# Mutating a nanobody against a DUF7683 domain

The target is a DUF7683 domain-containing protein from Sulfurospirillum halorespirans, and the sequence used may be only one domain of it.

Target sequence: MNMIIYEIECYEKKSDKYVKSISLPNNGDKFYRNFLNIEDNNLPMYGIEITPEIQKKFKMELNIDIDINKYYCIFAELSQ

The site spans several strands, the neighbouring loops and a helix residue, mixing acidic side chains with aromatic and aliphatic ones. The binder is a 112-residue nanobody, numbered sequentially rather than by an antibody scheme.

Starting sequence: EVQLVESGGGLVQAGGSLRLSCVASGIKIRFVSIAWYRQPPGNERDWVATIWEERLTYADSVKGRFTVSRDNAKNTLYLQMNSLEPEDTATYYCWDLSNQIWGQGTLVTVSS

Modelled complex:
């Protein structure tokens, strides 16, 4: 059984270098599919760039700040 | 603004090969998941394949016959289609998961 984690990976816009990850609550696949509007179960829950709309949802619903002006911010569901 | 433009469709005989391209602008495909879908005539769009970094996934119906690749320098995604069957006839689209943007599509017709 693999552990599933959820995170936002942040990359610097000028260099594309990885900077940091933001850990997300372990709310599960169904929650994040609804949260990100990804309803086709064939699609992966990774490599999803945070849009301004989704940034607002993270702030309003989870009280998580994601600085999409400073970074390329990428959502990923990962097996550990 | 995000834009995806597919090309490379055409008429091909069963058993043949074709390579599709999807040129992206407004996003860097190296960071995001892009998917190929297809819509057979009179049917819904079906998922074909997805790529993110080194992770490739394929629908069972195309495994072993189709290969997704990309050229990050050209911001272009490719779909190599081999051993084509009449059932592969469809309009092929690339789709940006993050912005939920479709390309205009490119028609592939496989004749028997």

Every structure and binding outcome here is computed, and none is measured. Each trial mutates the parent sequence, meaning the best design so far.

## Trial 1: E53R

Under E53R, predicted affinity for the target goes up. In the parent, Glu53 of the binder's CDR2 sits near the like charge of target Glu9. Arginine forms a salt bridge with Glu9 and a hydrogen bond to target Tyr11, so the gain probably comes from replacing repulsion with attraction. The mutation is kept.

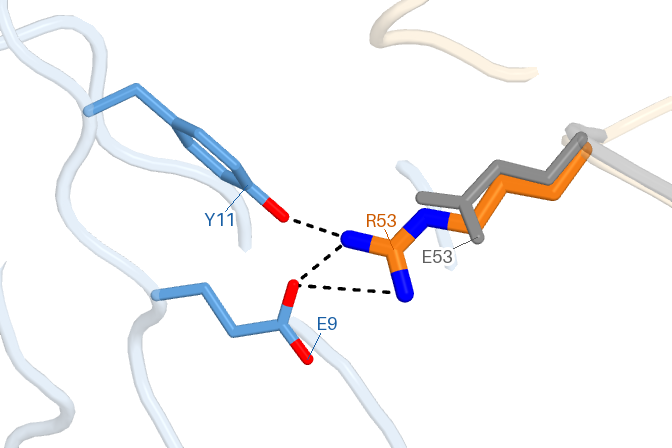
E53R beside target Glu9 and Tyr11, with the old side chain gray, the new one orange and target residues blue. In every panel, a dashed line is a polar contact in that particular model; the text follows the consensus of the predictions, so the two can differ.

## Trial 2: S98W/Q100S

Set against the parent sequence, the S98W/Q100S variant is predicted to bind more weakly. Both positions lie in CDR3. Tryptophan rests against target Glu49 and Thr51 but gives up serine's hydrogen bond to the Glu49 backbone and its contact with Ile48. Ser100 loses glutamine's bond to the backbone of target Asn37. The added bulk apparently cannot repay these losses, and the parent stays.

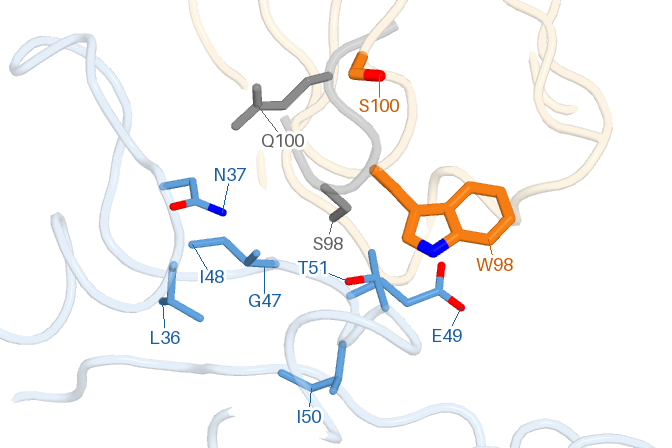
S98W/Q100S near target Asn37, Ile48, Glu49 and Thr51.

## Trial 3: S33T/S98F

Introduced into this binder, S33T/S98F is a large setback for predicted binding. In the parent, CDR1 Ser33 bonds to the backbone of target Tyr46 and Gly47, and binder Ser98 to that of Glu49. The variant yields no reliable model of the complex. Larger side chains may crowd these close approaches, but neither mutation can be singled out. Both are dropped.

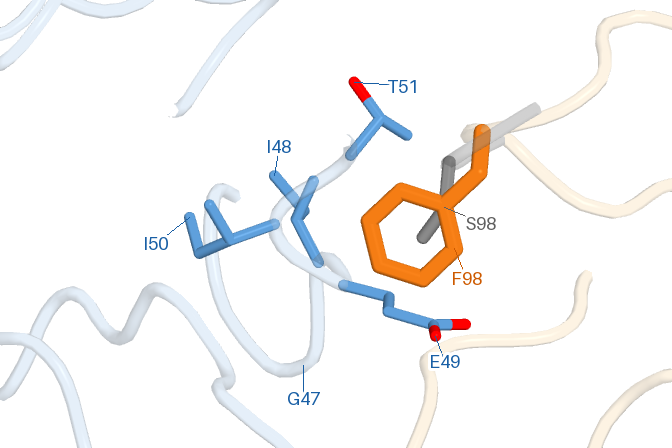
S98F near target Ile48, Glu49 and Thr51.

## Trial 4: K28R/R55D

For K28R/R55D, computed binding to the target is lower. In CDR1, Arg28 preserves lysine's contacts with target Asp16 and Tyr72 and adds a bond to the Lys13 backbone. In CDR2, Asp55 loses arginine's packing against target Tyr46 and its bond to the Glu77 backbone. That loss is the likelier cause, and the pair is discarded.

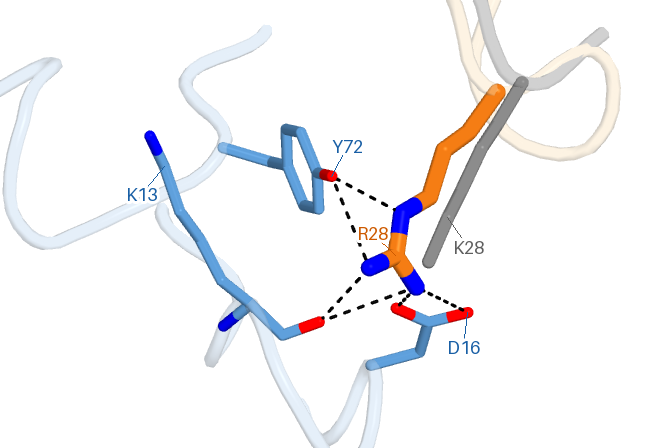
K28R with target Lys13, Asp16 and Tyr72.

## Trial 5: T57D/L97Q

In terms of predicted binding, T57D/L97Q makes the binder far superior to the parent sequence. CDR2 Thr57 only grazes target Tyr46, whereas aspartate hydrogen-bonds to it and lies against Pro44. In CDR3, Leu97 offers only packing, against target Leu43, Pro44 and Ile48. Glutamine packs against Ile38, Leu43 and Ile48, while its amide bonds to the backbone of Leu36 and Asn37. Both mutations add hydrogen bonds, which may explain the gain, and both are carried forward.

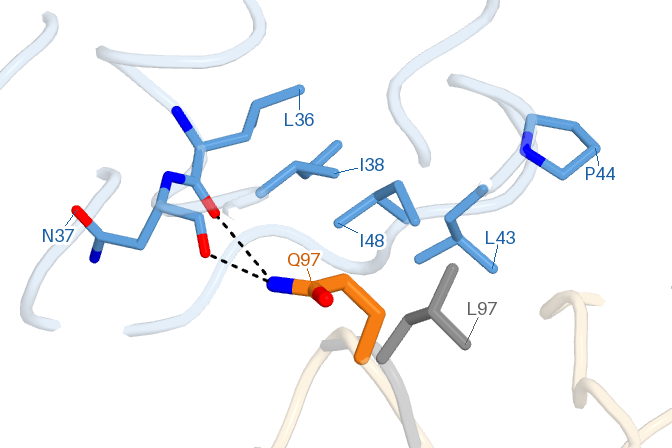
L97Q among target Leu36, Asn37, Ile38, Leu43, Pro44 and Ile48.

## Trial 6: N99R

N99R appears, in the model, to impair binding severely. CDR3 Asn99 has no stable partner, and arginine gains a salt bridge to target Glu49. However, binder Gln97 loses its bond to target Leu36, and binder Tyr37 and Thr50 lose packing against target Asp40 and Tyr46, respectively. In this sequence the bridge seems to come at the expense of the wider fit, so Asn99 stays.

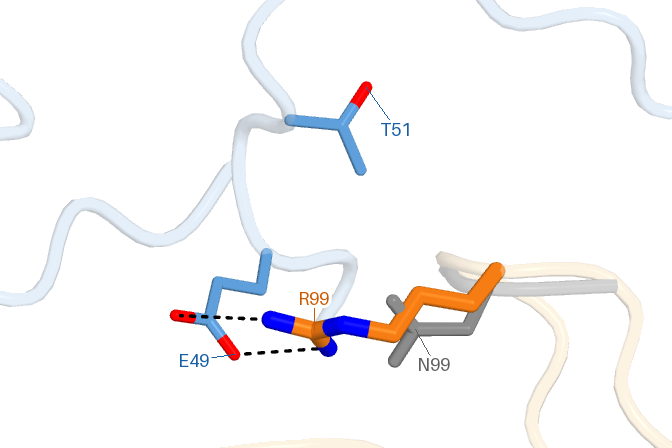
N99R near target Glu49 and Thr51.

## Trial 7: A35F/R55M

Under A35F/R55M, predicted affinity goes down sharply. At the end of CDR1, phenylalanine reaches target Leu43 and Pro44, where alanine only brushes Leu43. Met55 still rests on target Tyr46 but cannot make arginine's bond to Glu77. The binder's framework Tyr37 also loses hold of target Asp40, perhaps displaced by the new ring. Neither mutation is kept.

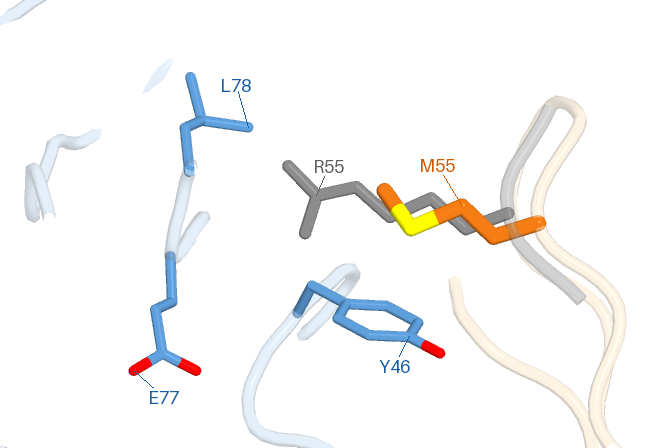
R55M with target Tyr46, Glu77 and Leu78.

## Trial 8: F31Y/D57E

Compared with the parent sequence, the F31Y/D57E variant is expected to bind much more weakly. CDR1 Tyr31 keeps phenylalanine's packing against target Tyr11, Asp16, Tyr72 and Ile74, adding a bond to Asp16. Glu57 still bonds to target Tyr46 but leaves Pro44. Meanwhile, binder Ser33 and Tyr37 lose their bonds to target Tyr46 and Asp40, respectively. The longer side chains may shift the binder, and the parent stands.

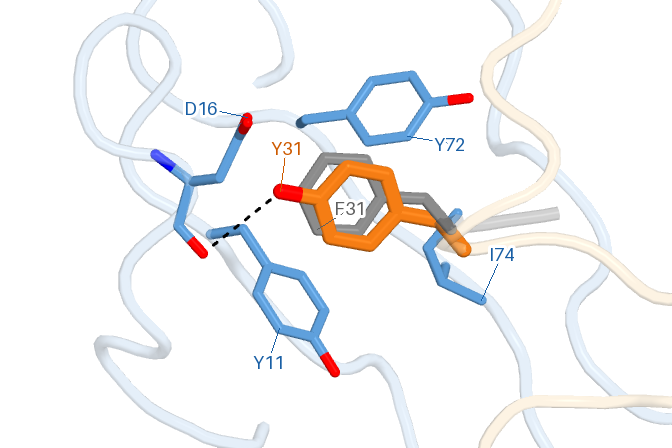
F31Y among target Tyr11, Asp16, Tyr72 and Ile74.

## Trial 9: W52Y/S98W

Introduced together, W52Y/S98W is a major setback for predicted binding. In the parent, CDR2 Trp52 covers target Tyr46, Gly47, Ile74 and Ala76, while binder Ser98 bonds to the backbone of target Glu49. The variant cannot be placed with confidence, so its contacts offer no explanation. Both mutations are dropped.

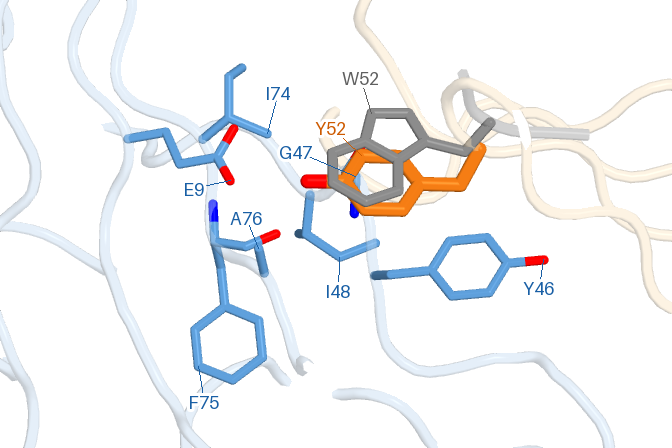
W52Y near target Tyr46, Gly47, Ile74 and Ala76, with the variant superimposed on the parent's pose.

## Trial 10: W52Y/Q100H

For W52Y/Q100H, modelled binding is much lower. His100 preserves glutamine's backbone bond to target Asn37 and packs against that residue. Tyr52 reaches target Tyr46 and Gly47 but no longer Ile74 or Ala76, and binder Trp47 loses target Leu43 and Pro44. Tyrosine's smaller ring plausibly leaves the patch underfilled, although it is not tested alone. The parent is retained.

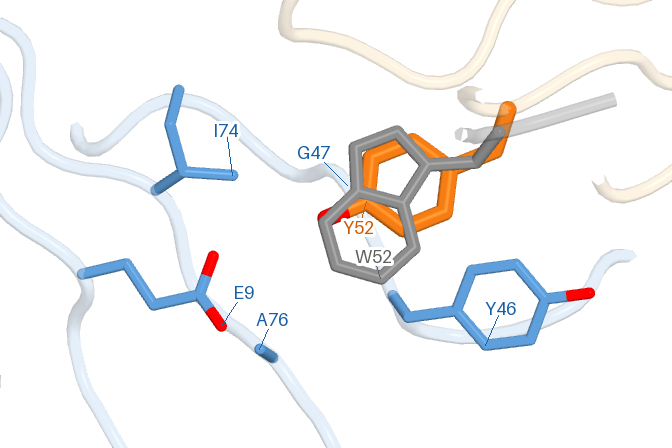
W52Y with target Tyr46, Gly47, Ile74 and Ala76.

## Trial 11: I29L/L56A

As far as predicted binding goes, I29L/L56A makes the binder superior to the parent sequence. CDR1 position 29 has no lasting target contact before or after. In CDR2, Leu56 has none either, and alanine merely grazes target Tyr46. Binder Gln97 even loses contact with target Ile48. The contacts do not explain the gain, but both mutations are carried forward.

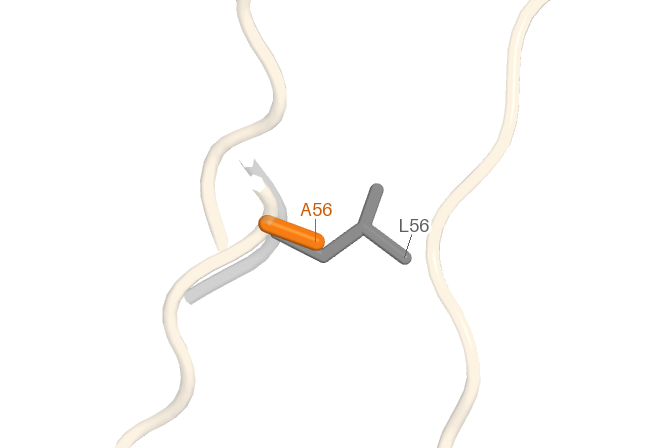
L56A, with no target residue near enough to be drawn.

## Trial 12: A35F/Q97V

A35F/Q97V appears to impair computed binding. Phe35 rests against target Leu43. Val97 touches target Ile48 but abandons glutamine's packing against Ile38 and Leu43 and its bond to the Asn37 backbone. Binder Gln100 also loses its bond to Asn37. Hydrophobic contact seems a poor substitute for these polar links, and the pair is discarded.

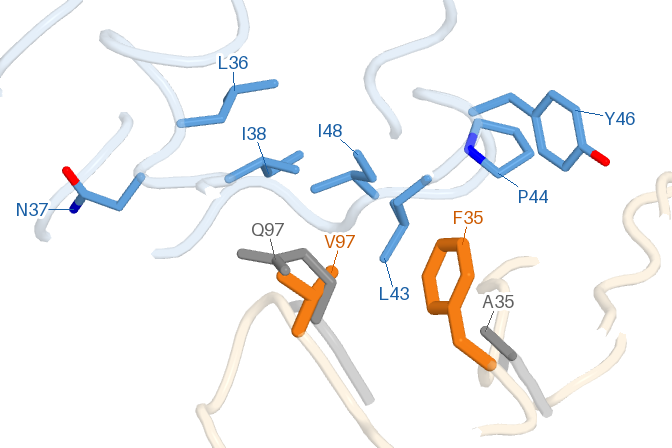
A35F/Q97V near target Asn37, Ile38, Leu43 and Ile48.

## Trial 13: S33A/N99R

Under S33A/N99R, predicted affinity goes up. Ala33 gives up serine's side-chain hydrogen bonds but packs against target Tyr46 and Gly47 and keeps the main-chain bond to Gly47. Arg99 again bridges to target Glu49, this time without the losses of trial 6, though binder Arg30 loses a bond to target Asp16. Alanine may let the binder accommodate the bridge, but the parent now also carries I29L/L56A, so the cause is uncertain. Both mutations are kept.

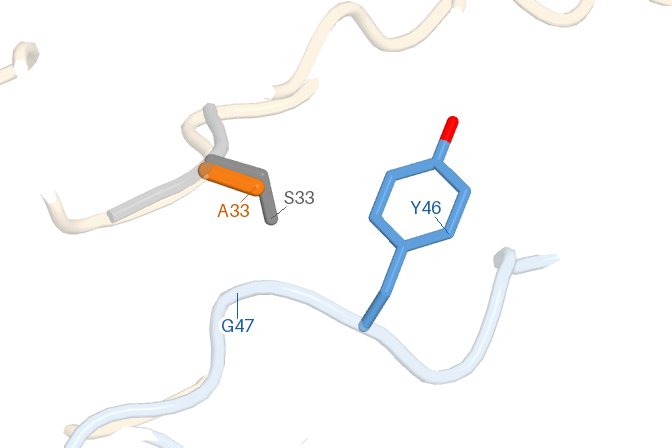
S33A against target Tyr46 and Gly47.

## Trial 14: A33S/D57T

Against the parent sequence, the A33S/D57T variant is predicted to bind more weakly. Ser33 regains its bonds to the backbone of target Tyr46 and Gly47 but loses alanine's packing against Tyr46. Thr57 makes the same contacts as aspartate, with target Pro44 and Tyr46. Snug packing at binder position 33 may matter more than extra hydrogen bonds, although the lost charge at 57 could also contribute. Neither reversion is kept.

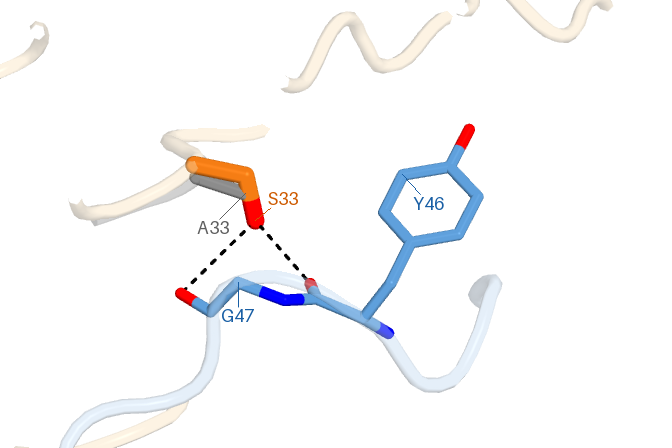
A33S against target Tyr46 and Gly47.

## Trial 15: W52Y/S98E

Introduced into this binder, W52Y/S98E is a severe setback for expected binding. No dependable complex emerges. The mutations shrink the ring covering target Tyr46, Gly47, Ile74 and Ala76, and replace a serine bonded to target Glu49 with a potentially repelling acid. Either could be responsible, and the parent stays.

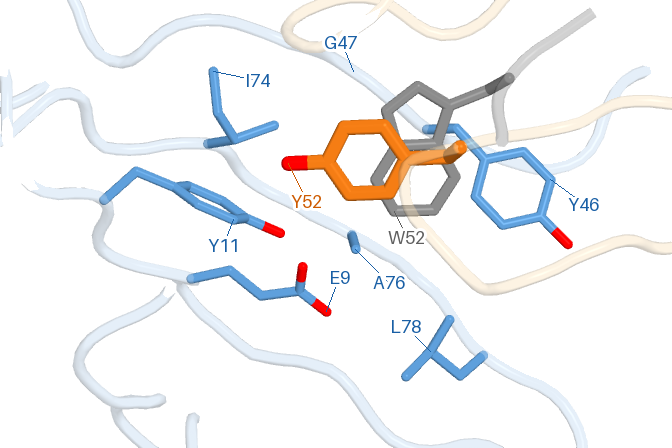
W52Y near target Tyr46, Gly47, Ile74 and Ala76.

## Trial 16: A33I/R99G

For A33I/R99G, predicted binding is far lower. Gly99 forfeits the salt bridge to target Glu49. Ile33 keeps alanine's contacts and adds target Leu43, but binder Thr50, Trp52 and Gln100 lose contacts with target Tyr46, Ile74 and Asn37, respectively. Isoleucine may wedge the surfaces apart, and glycine may loosen CDR3. Both are dropped.

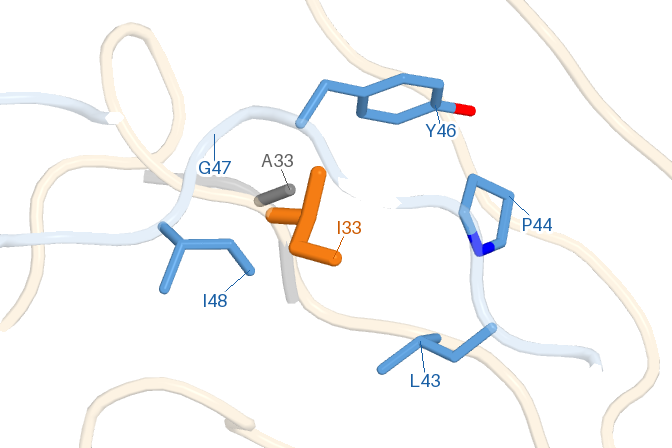
A33I near target Leu43, Tyr46 and Gly47.

## The resulting design

The best design comes from trial 13 and carries I29L/S33A/E53R/L56A/T57D/L97Q/N99R. It is predicted to bind far better than the starting nanobody, through a confidently modelled interface.

Final sequence: EVQLVESGGGLVQAGGSLRLSCVASGIKLRFVAIAWYRQPPGNERDWVATIWRERADYADSVKGRFTVSRDNAKNTLYLQMNSLEPEDTATYYCWDQSRQIWGQGTLVTVSS

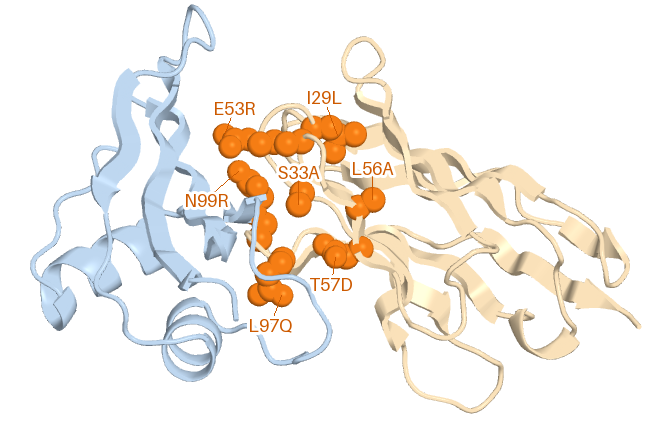
The final complex, with the target pale blue, the binder pale orange and side chains that differ from the start as orange spheres.

## What the target wants from a binder

At the centre, around target Tyr46 and Gly47, the predictions favor a small alanine at binder position 33 and a broad tryptophan at 52. Binder Phe31 covers the neighbouring patch of target Tyr11, Tyr72 and Ile74, while binder Asp57 meets target Pro44 and Tyr46.

The target's acids suit positive partners: binder Lys28 for Asp16, Arg53 for Glu9 and Arg99 for Glu49. Of these, only Arg53 shows a gain on its own, and Arg99 is favored only in the sequence carrying Leu29, Ala33 and Ala56.

Exposed target backbone suits hydrogen-bonding side chains: binder Gln97 and Gln100 at Asn37, Ser98 at Glu49, and Arg55 at Glu77. The framework contributes too, with binder Tyr37 bonding to target Asp40 and binder Trp47 resting on target Asn42 and Pro44.

The predictions disfavor an acid at binder position 53. They also disfavor variants with added bulk at 33, 35 or 98, tyrosine at 52, or replacements for Arg55, although those mutations are only tested in pairs. Across the trials, a new contact is a poor bargain when established ones elsewhere give way.